The target is a MipA/OmpV family protein from Fusobacterium nucleatum subsp. polymorphum.

Target sequence: MYLEGTEIGAKFIDTERFDTSVFFELQDGHYIKPSKMDSGYRTIKKRKFQQTFGLKADVRLDELSKNLTFSPYFSVGNRGTQTGASLSYLYMPAENIIISPLISTKYLSKKYTDYYFGVDRDELGGNITNEYNPDGAFEFGAGLYGEYYFTKHISALAYVNMSRYSSEVRKSPITEDRIITNVGAGLKYTF

Starting binder, a 64-residue minibinder: MSPRQRLRRIARDIGIIIALILRKKRAEDGSPNYLNVYEDDDGSVTLALVVDLERSHPLRRERR

Predicted starting complex, target first:
């Protein structure tokens, strides 16, 4: 079992070549209050998180390259569905160092994109001058994850992730056309 | 149950409680802190305290 961020999951199939998990995500999506929007964009309705339930697999592609993993997933929630996959590589330049690059893609259903990035008539005002009803969209990502082990019990981690939505999201009056970034760090203890 | 197995269960259970507290704070005020909990097949338990140092929002969010 695992709890990672706001996701809880467990494997129910576990083989040398692949494993499959069920998961429950408590805070999927993009929370924002109108008061936290930039000036001129505060006439929107609040966007809330959703809970989602899904399936995912990690497929080890040892025949193509050792330490290469393909990780597809699918989830459903009250604000839409999504499916995606990632391809990751595990590089261990030393016994105590892990470096793992990743690329990913996901597809967001129309219900998802309409809730988060759509604009209804009653949300017009300020700089928001037109309604918007997006179709489904993609998000493409790349990331780098690292760990350093001080001992077998104590390690540090860090990550940098970047992504960009496809045009259905970027055309929304309430989104910025930019690279989405996520950077973080942490400490691990293994019992 | 061995002492090590007992310690691992205590760590897992305490870790889950702390993670739920941090999740509530995140939902209430956007706290960047997470506690991750992993239980591996060999019975080992890993706790990871993680901080989002930077997280962009796709919507036009107010900057500081």

Every structure, contact and binding outcome described here was computed, and none was measured.

### Trial 1: N36->Q with E54->D

After N36->Q and E54->D, the binder was predicted to hold on to the target about as tightly as the template, here the starting design, did. N36 lay in the binder's first strand, where its side chain hydrogen-bonded to the backbone of the target's G5 and packed against E4. Q36 kept only packing, now on G5. E54, in the loop after the second strand, paired backbone to backbone with the target's V183 and packed on it, and its backbone also bonded to N182. D54 kept both V183 contacts and lost N182. Elsewhere, R23 gained a bond to the backbone of L26, which may have helped to offset the losses. The template stayed as it was.

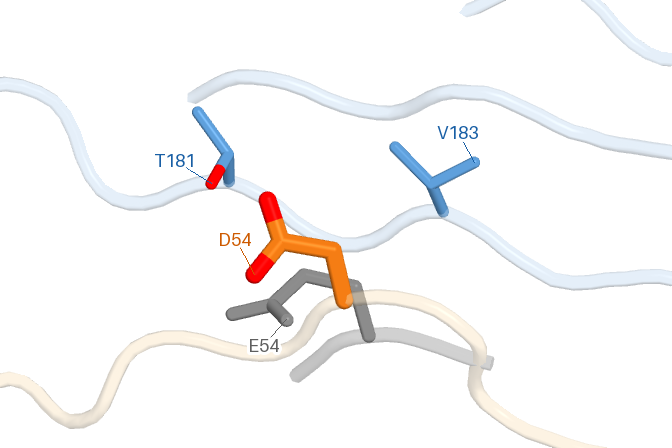
E54->D in the binder, with the old side chain gray, the new one orange, and the target's T181 and V183 blue. Dashes in these pictures mark polar contacts in a single prediction; the description keeps to bonds found in a majority of the models.

### Trial 2: E54->D

Once E54->D was introduced alone, the predicted interaction between binder and target persisted essentially unaltered. D54 kept the backbone pairing with the target's V183 and the backbone bond to N182. Only the packing of the longer side chain on V183 was gone. Both residues carry the same negative charge and differ by a single methylene, so the likely reading is that this loop position worked mainly through its backbone. The starting design remained the template.

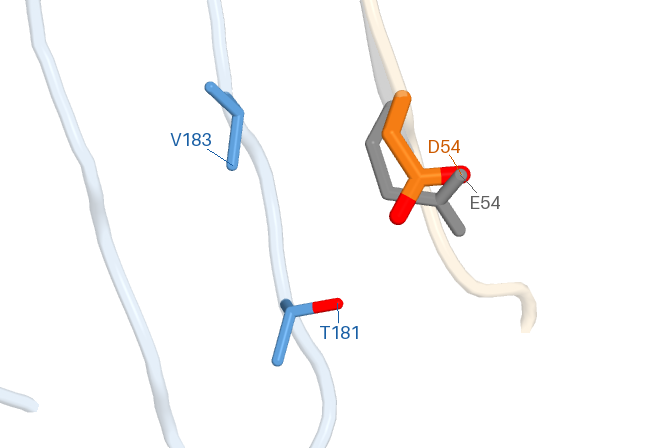
E54->D as a single replacement in the binder, near the target's T181 and V183.

### Trial 3: H57->E

The predicted outcome for H57->E was no change in affinity. In the template, the side chain of H57, a loop residue, hydrogen-bonded to the backbone of the target's Y31 and packed on I32, while its backbone bonded to R178. E57 retained only that last contact. The neighboring residues shifted: P58 picked up packing on T175 and I180, and L59 on I32, while R61 lost I32 and S56 lost I180. The new packing may have made up for what the imidazole ring had supplied. The template did not change.

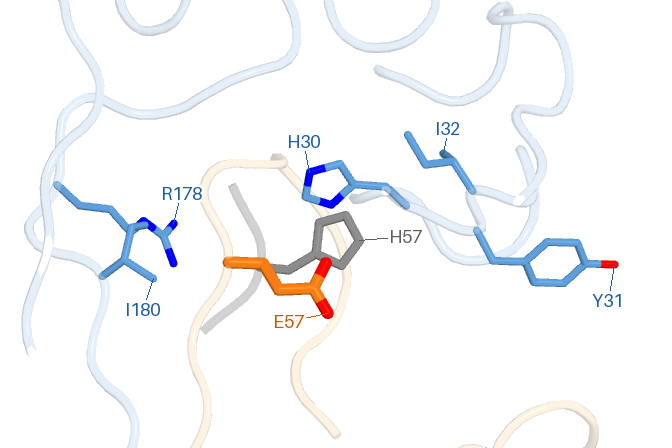
H57->E in the binder's loop, with the target's H30, Y31, I32, R178 and I180.

### Trial 4: L7->Y with V37->A

The engagement of the L7->Y, V37->A mutant with the target was predicted to remain steady. L7, on the binder's helix, had packed on the target's F191, and Y7 made no lasting contact. V37, in the first strand, paired backbone to backbone with L3, and A37 kept that pairing, as a contact that does not depend on the side chain can. Other contacts moved in both directions: E28 gained a hydrogen bond to Y31, while Y38 lost its hydrogen bond to E4 and E39 its backbone pairing with M1. The two replacements were not separated, so neither can be called neutral by itself. The template was kept.

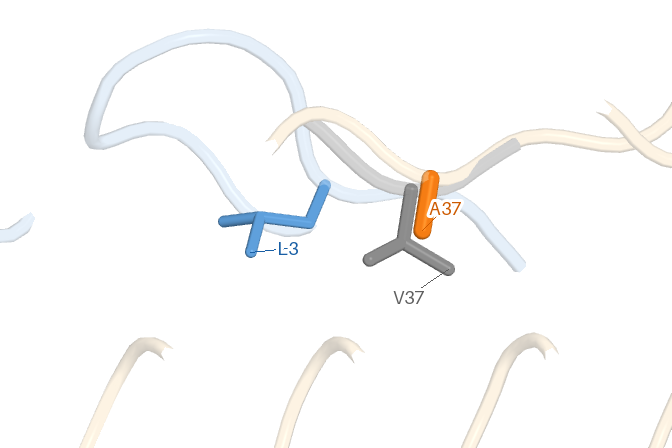
V37->A in the binder's first strand, beside the target's L3.

### Trial 5: R23->K with S56->A

With R23->K and S56->A, the binder appeared, by prediction, to bind the target just as tightly. R23, near the end of the helix, packed on the target's T6 and L26, and its backbone bonded to Q27. K23 kept the packing but not the backbone bond. In the loop, the side chain of S56 had hydrogen-bonded to T181. A56 could not do this, having no hydroxyl, though it still packed on I180 and paired with the backbone of T181. The surviving contacts may have been enough to carry both positions. The template stayed in place.

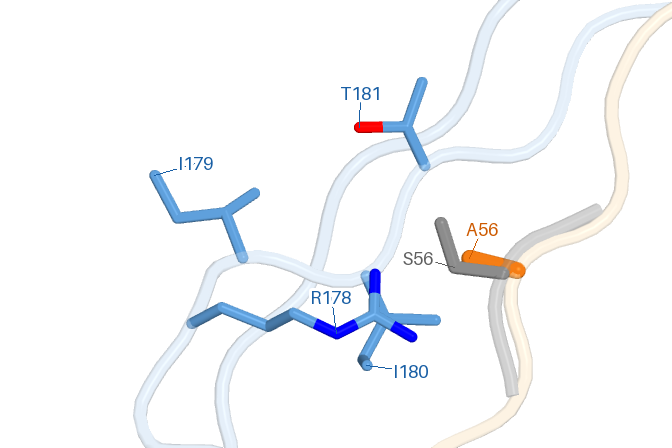
S56->A in the binder's loop, with the target's R178, I179, I180 and T181.

### Trial 6: L59->I

With L59->I made, binding was predicted to be probably untouched. L59 sat in the binder's loop among the target's M37, F117 and I174. I59 still packed on M37 and F117, and exchanged I174 for I32. Nearby, H57 lost both its bond to the backbone of Y31 and its packing on I32, while R61 gained a bond to the Y31 backbone. Leucine and isoleucine are equally greasy and of the same size, which plausibly explains why this hydrophobic patch accepted either. The starting design was still the template.

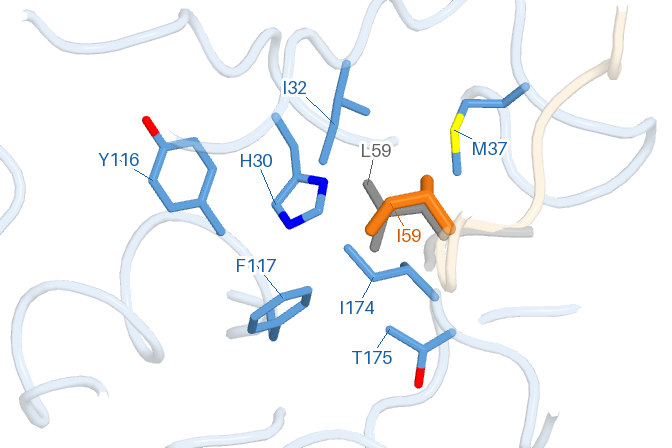
L59->I in the binder, surrounded by the target's H30, I32, M37, Y116, F117, I174 and T175.

### Trial 7: R60->P

After R60->P, the binder was predicted to hold the target about as tightly as the template did. This was a drastic replacement on paper. R60, in the loop, paired with the backbones of the target's D38 and I174, hydrogen-bonded through its side chain to Y41 and to the backbones of P173 and T175, and packed on Y41, I174, T175 and E176. P60 kept the D38 pairing and packed on M37, Y41 and E176. The lost hydrogen bonds had no visible cost in the prediction, and the contacts do not say why. The template was unchanged.

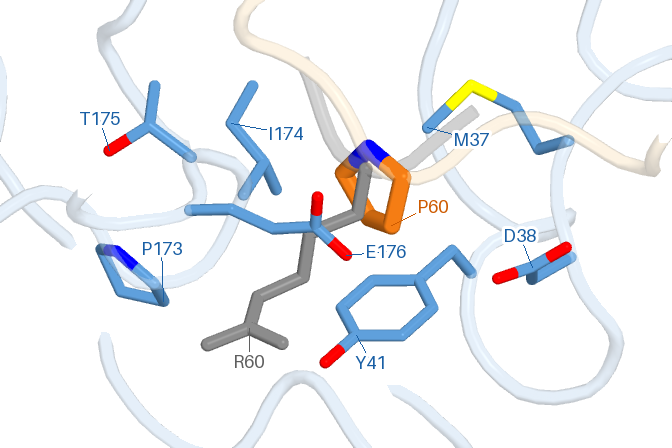
R60->P in the binder, with the target's M37, D38, Y41, P173, I174, T175 and E176.

### Trial 8: S56->I

Once S56->I was introduced, the interaction was predicted to carry on at the same strength. I56 gave up the side-chain hydrogen bonds of S56 to the target's T181. It kept the backbone pairing with T181 and the packing on I180, and added packing on R178. As with A56 in trial 5, the hydroxyl appeared dispensable. Here the larger hydrophobic side chain may have repaid its loss with extra packing. The template was not replaced.

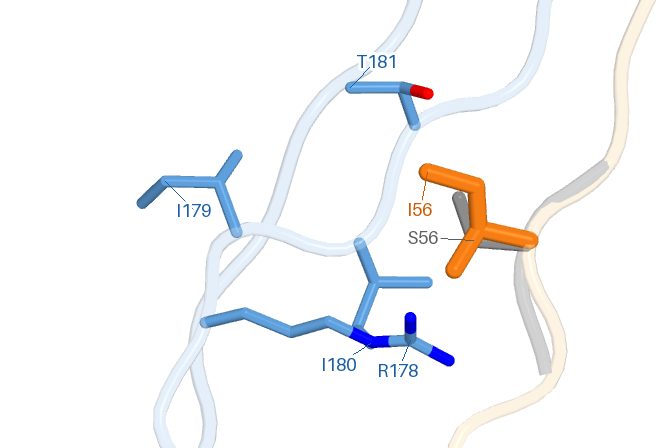
S56->I in the binder's loop, near the target's R178, I179, I180 and T181.

### Trial 9: L53->P

The predicted outcome for L53->P was a gain of affinity. L53, at the start of the loop after the second strand, had paired backbone to backbone with the target's V183 and packed on G184. P53 only grazed N182 and V183, and neighboring E54 lost its backbone bonds to the same two residues. Against that, P58 gained packing on T175 and I180, and L59 on I32. The same gains had appeared in trial 3 without any predicted improvement, so the contacts do not explain this result. The L53->P mutant became the template.

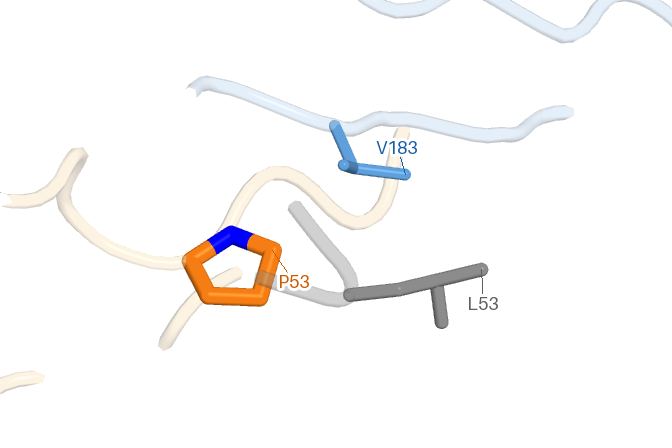
L53->P in the binder, with the old binder laid onto the new pose and the target's V183 shown.

### Trial 10: V37->T

The engagement of the V37->T mutant with the target was predicted to fade severely. T37 nevertheless kept the backbone pairing with the target's L3 that V37 had made. Losses appeared farther away, in the loop: P58 no longer packed on T175, and the backbone bonds from L59 to R178 and from E62 to D38 were gone. Valine and threonine are close in shape, so the added polarity is the likelier problem. That would fit trial 4, where nonpolar alanine was tolerated here alongside a second change. The L53->P mutant stayed as template.

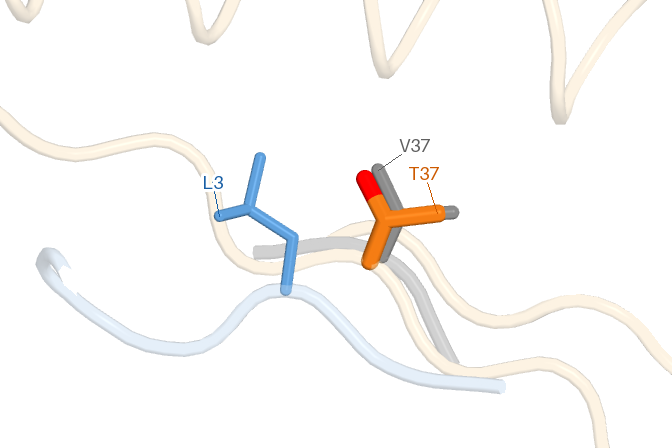
V37->T in the binder's first strand, beside the target's L3.

### Trial 11: P58->Q

With P58->Q, the binder appeared, by prediction, to bind the target just as tightly. P58, in the loop, had packed on the target's F117, Y165, T175 and I180 and paired with the backbone of E176. Q58 kept Y165, T175 and the backbone pairing, but lost F117 and I180. L59 also let go of M37, while S56 gained a hydrogen bond to T181. The contacts that survived were perhaps sufficient to hold this stretch of loop. The template was retained.

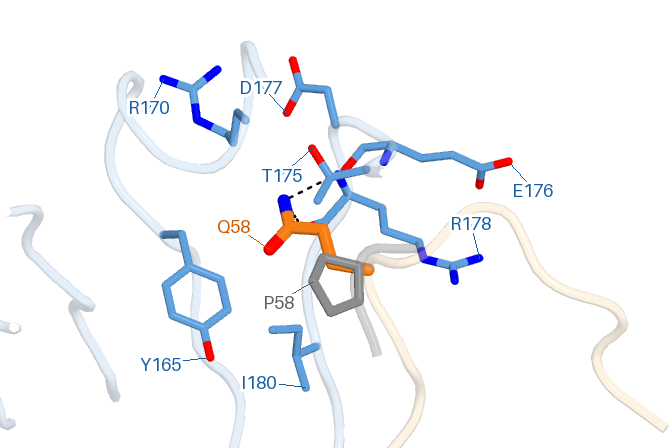
P58->Q in the binder, with the target's Y165, R170, T175, E176, D177, R178 and I180.

### Trial 12: R55->L

With R55->L made, binding was predicted to be probably improved. In the template, R55 reached from the loop to form a salt bridge with the target's E139 and packed on I180 and N182. L55 dropped all of these and packed on V183 instead. Some nearby contacts went too, including the hydrogen bond from D52 to N182 and the backbone pairing of S56 with T181, while H57 regained its bond to the backbone of Y31 and R61 its packing on I32. A plausible reason is that leucine, being hydrophobic, suited V183 better than a charged side chain would. This mutant became the template, carrying P53 and L55.

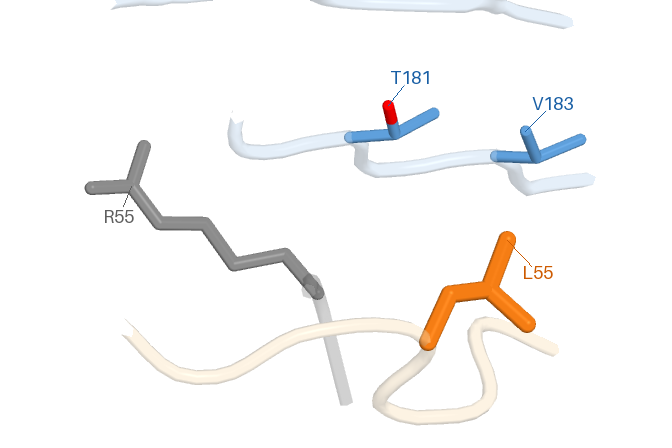
R55->L in the binder, with the old binder laid onto the new pose and the target's T181 and V183 shown.

### Trial 13: Y38->N with D52->F

After Y38->N and D52->F, the binder was predicted to hold on to the target more loosely than the template did. Y38, in the first strand, packed on the target's Y2 and E4 and hydrogen-bonded to E4. N38 kept both E4 contacts but lost Y2. D52, at the end of the second strand, had hydrogen-bonded to Y159 and packed on it. F52 lost that bond and spread its packing over Y159, N182 and V183. Losing an aromatic ring against Y2 may have hurt, but the pair was never split, so the blame cannot be assigned. The template was kept.

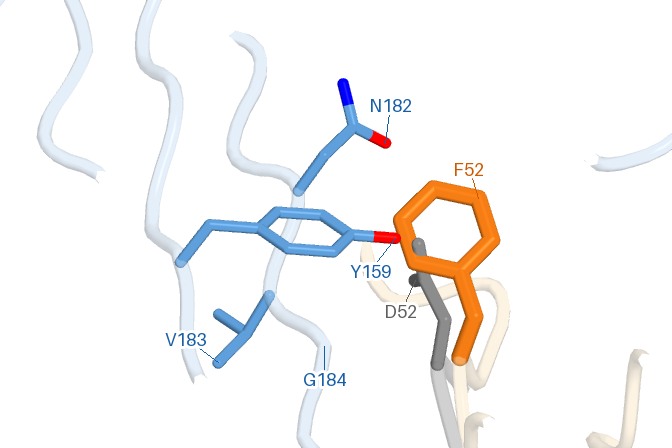
D52->F in the binder, with the target's Y159, N182, V183 and G184.

### Trial 14: L47->K

Once L47->K was introduced, the interaction was predicted to weaken drastically. L47 lay in the middle of the second strand, pairing with the backbone of the target's Y189 and packing on F191. For K47 the modelling gave no trustworthy placement of the binder on the target, so there were no new contacts to compare. The likely reason is that a charged lysine was a poor partner for the aromatic, hydrophobic F191. The template did not change.

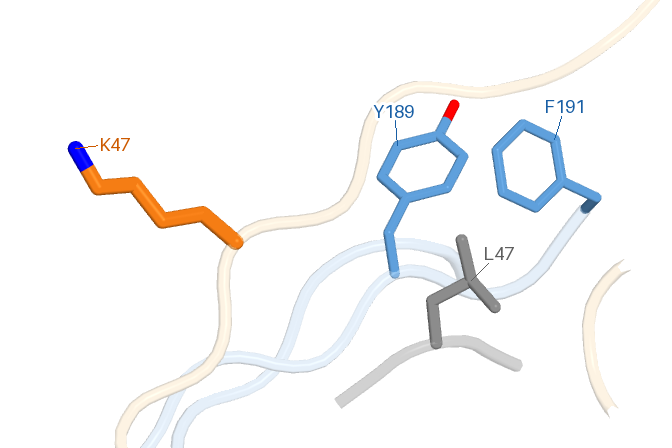
L47->K in the binder, with the variant laid onto the earlier design's pose beside the target's Y189 and F191.

### Trial 15: L35->I

The predicted outcome for L35->I was a loss of affinity. L35, in the first strand, had only a marginal contact with the target's L3, and I35 had the same. The one recorded change was a gain, as V37 began packing on L3. The interface therefore does not account for the result. The cause may lie within the binder itself, but nothing here shows it. The template remained the mutant with P53 and L55.

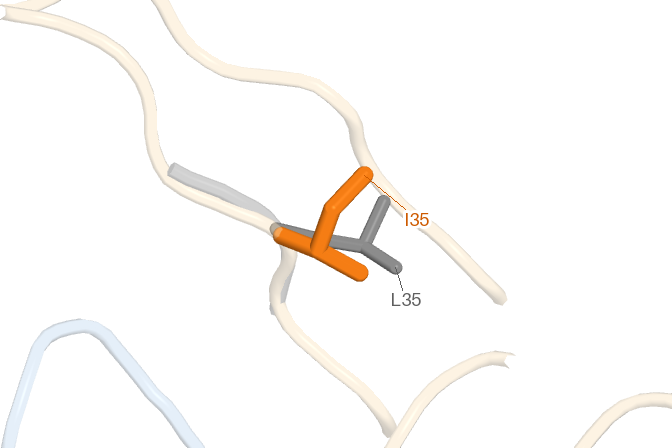
L35->I in the binder's first strand, where no target residue is close enough to be drawn.

### Trial 16: A11->I with R23->I

The engagement of the A11->I, R23->I mutant with the target was predicted to intensify. Both positions lay on the binder's helix. A11 had packed on the target's F191, and I11 did the same with a larger side chain, while L7 lost its own packing there. R23 had packed on T6 and L26. I23 kept both, added Q27, and bonded to Q27 through its backbone. Y34 also gained packing on T6. More hydrophobic surface against F191 and L26 is a reasonable explanation, though the two replacements were not tested apart. This mutant became the template.

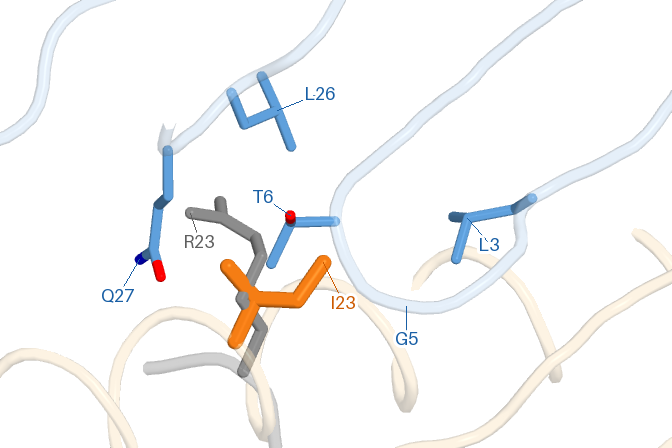
R23->I on the binder's helix, with the target's L3, G5, T6, L26 and Q27.

### Trial 17: V51->Y

With V51->Y, the binder appeared, by prediction, to bind the target just as tightly. V51, near the end of the second strand, met the target only through backbone pairing with A185, and Y51 kept exactly that. Since neither side chain had a recorded contact with the target, the large change in size and aromaticity probably had little to act on. The template was left as it was.

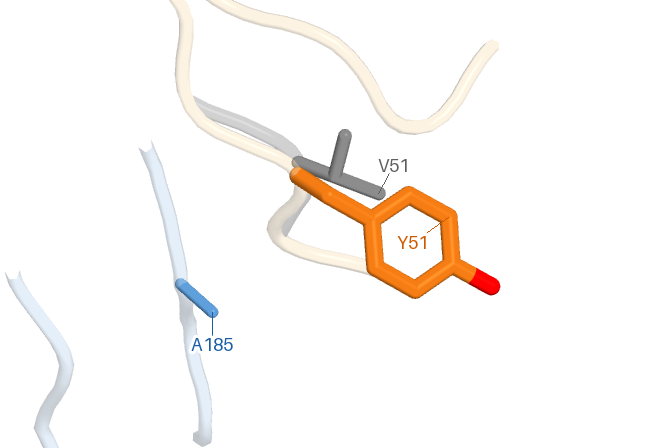
V51->Y in the binder's second strand, beside the target's A185.

### Trial 18: D41->E

With D41->E made, binding was predicted to be probably untouched. D41, in the turn between the two strands, formed a salt bridge with the target's K11 while lying close to the like-charged D14. E41 lost the salt bridge and stayed near D14. The negative charge was the same, so some attraction to K11 may have persisted at longer range. The template did not change.

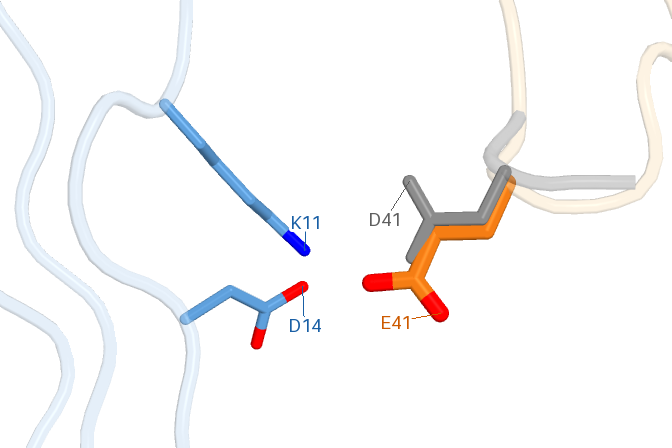
D41->E in the binder's turn, with the target's K11 and D14.

### The final design

The best design overall was the mutant from trial 16, which carried L53->P, R55->L, A11->I and R23->I. It was predicted to bind far better than the starting design.

Final binder: MSPRQRLRRIIRDIGIIIALILIKKRAEDGSPNYLNVYEDDDGSVTLALVVDPELSHPLRRERR

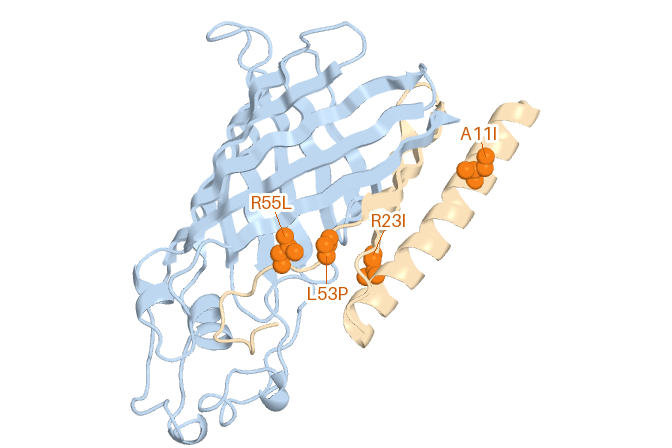
The whole final complex, with the target pale blue, the binder pale orange, and the side chains that differ from the start shown as orange spheres.

### What this target wants from a binder

The predictions favor a binder that extends the target's exposed strand edges. V45, L47, L49 and V51 of the binder pair with the backbones of the target's F191, Y189, L187 and A185, while V37 and E39 pair with L3 and M1. Backbone pairing alone is not enough, since T37 kept its pairing and still fared far worse. Position 37 is best left as valine, and position 47 needs a hydrophobic side chain against F191, not lysine. Position 35 favors leucine over isoleucine, for reasons the interface does not show. Position 51 appears free to vary.

On the helix, the predictions favor isoleucine at 11 and 23, facing F191 and the T6 and L26 patch, with the credit shared between them. In the loop they favor proline at 53, unexplained, and leucine at 55, against V183. Positions 54, 56, 57, 58, 59 and 60 each tolerated a single replacement, so their individual hydrogen bonds look less critical than their number suggests.

Y38 and D52 are safer kept, because changing both together was predicted to cost affinity. An acid at 41 suits K11, and either length seems to serve. The salt bridges from E62 to R42 and from R63 to E176 were never tested, so keeping them is only a cautious default.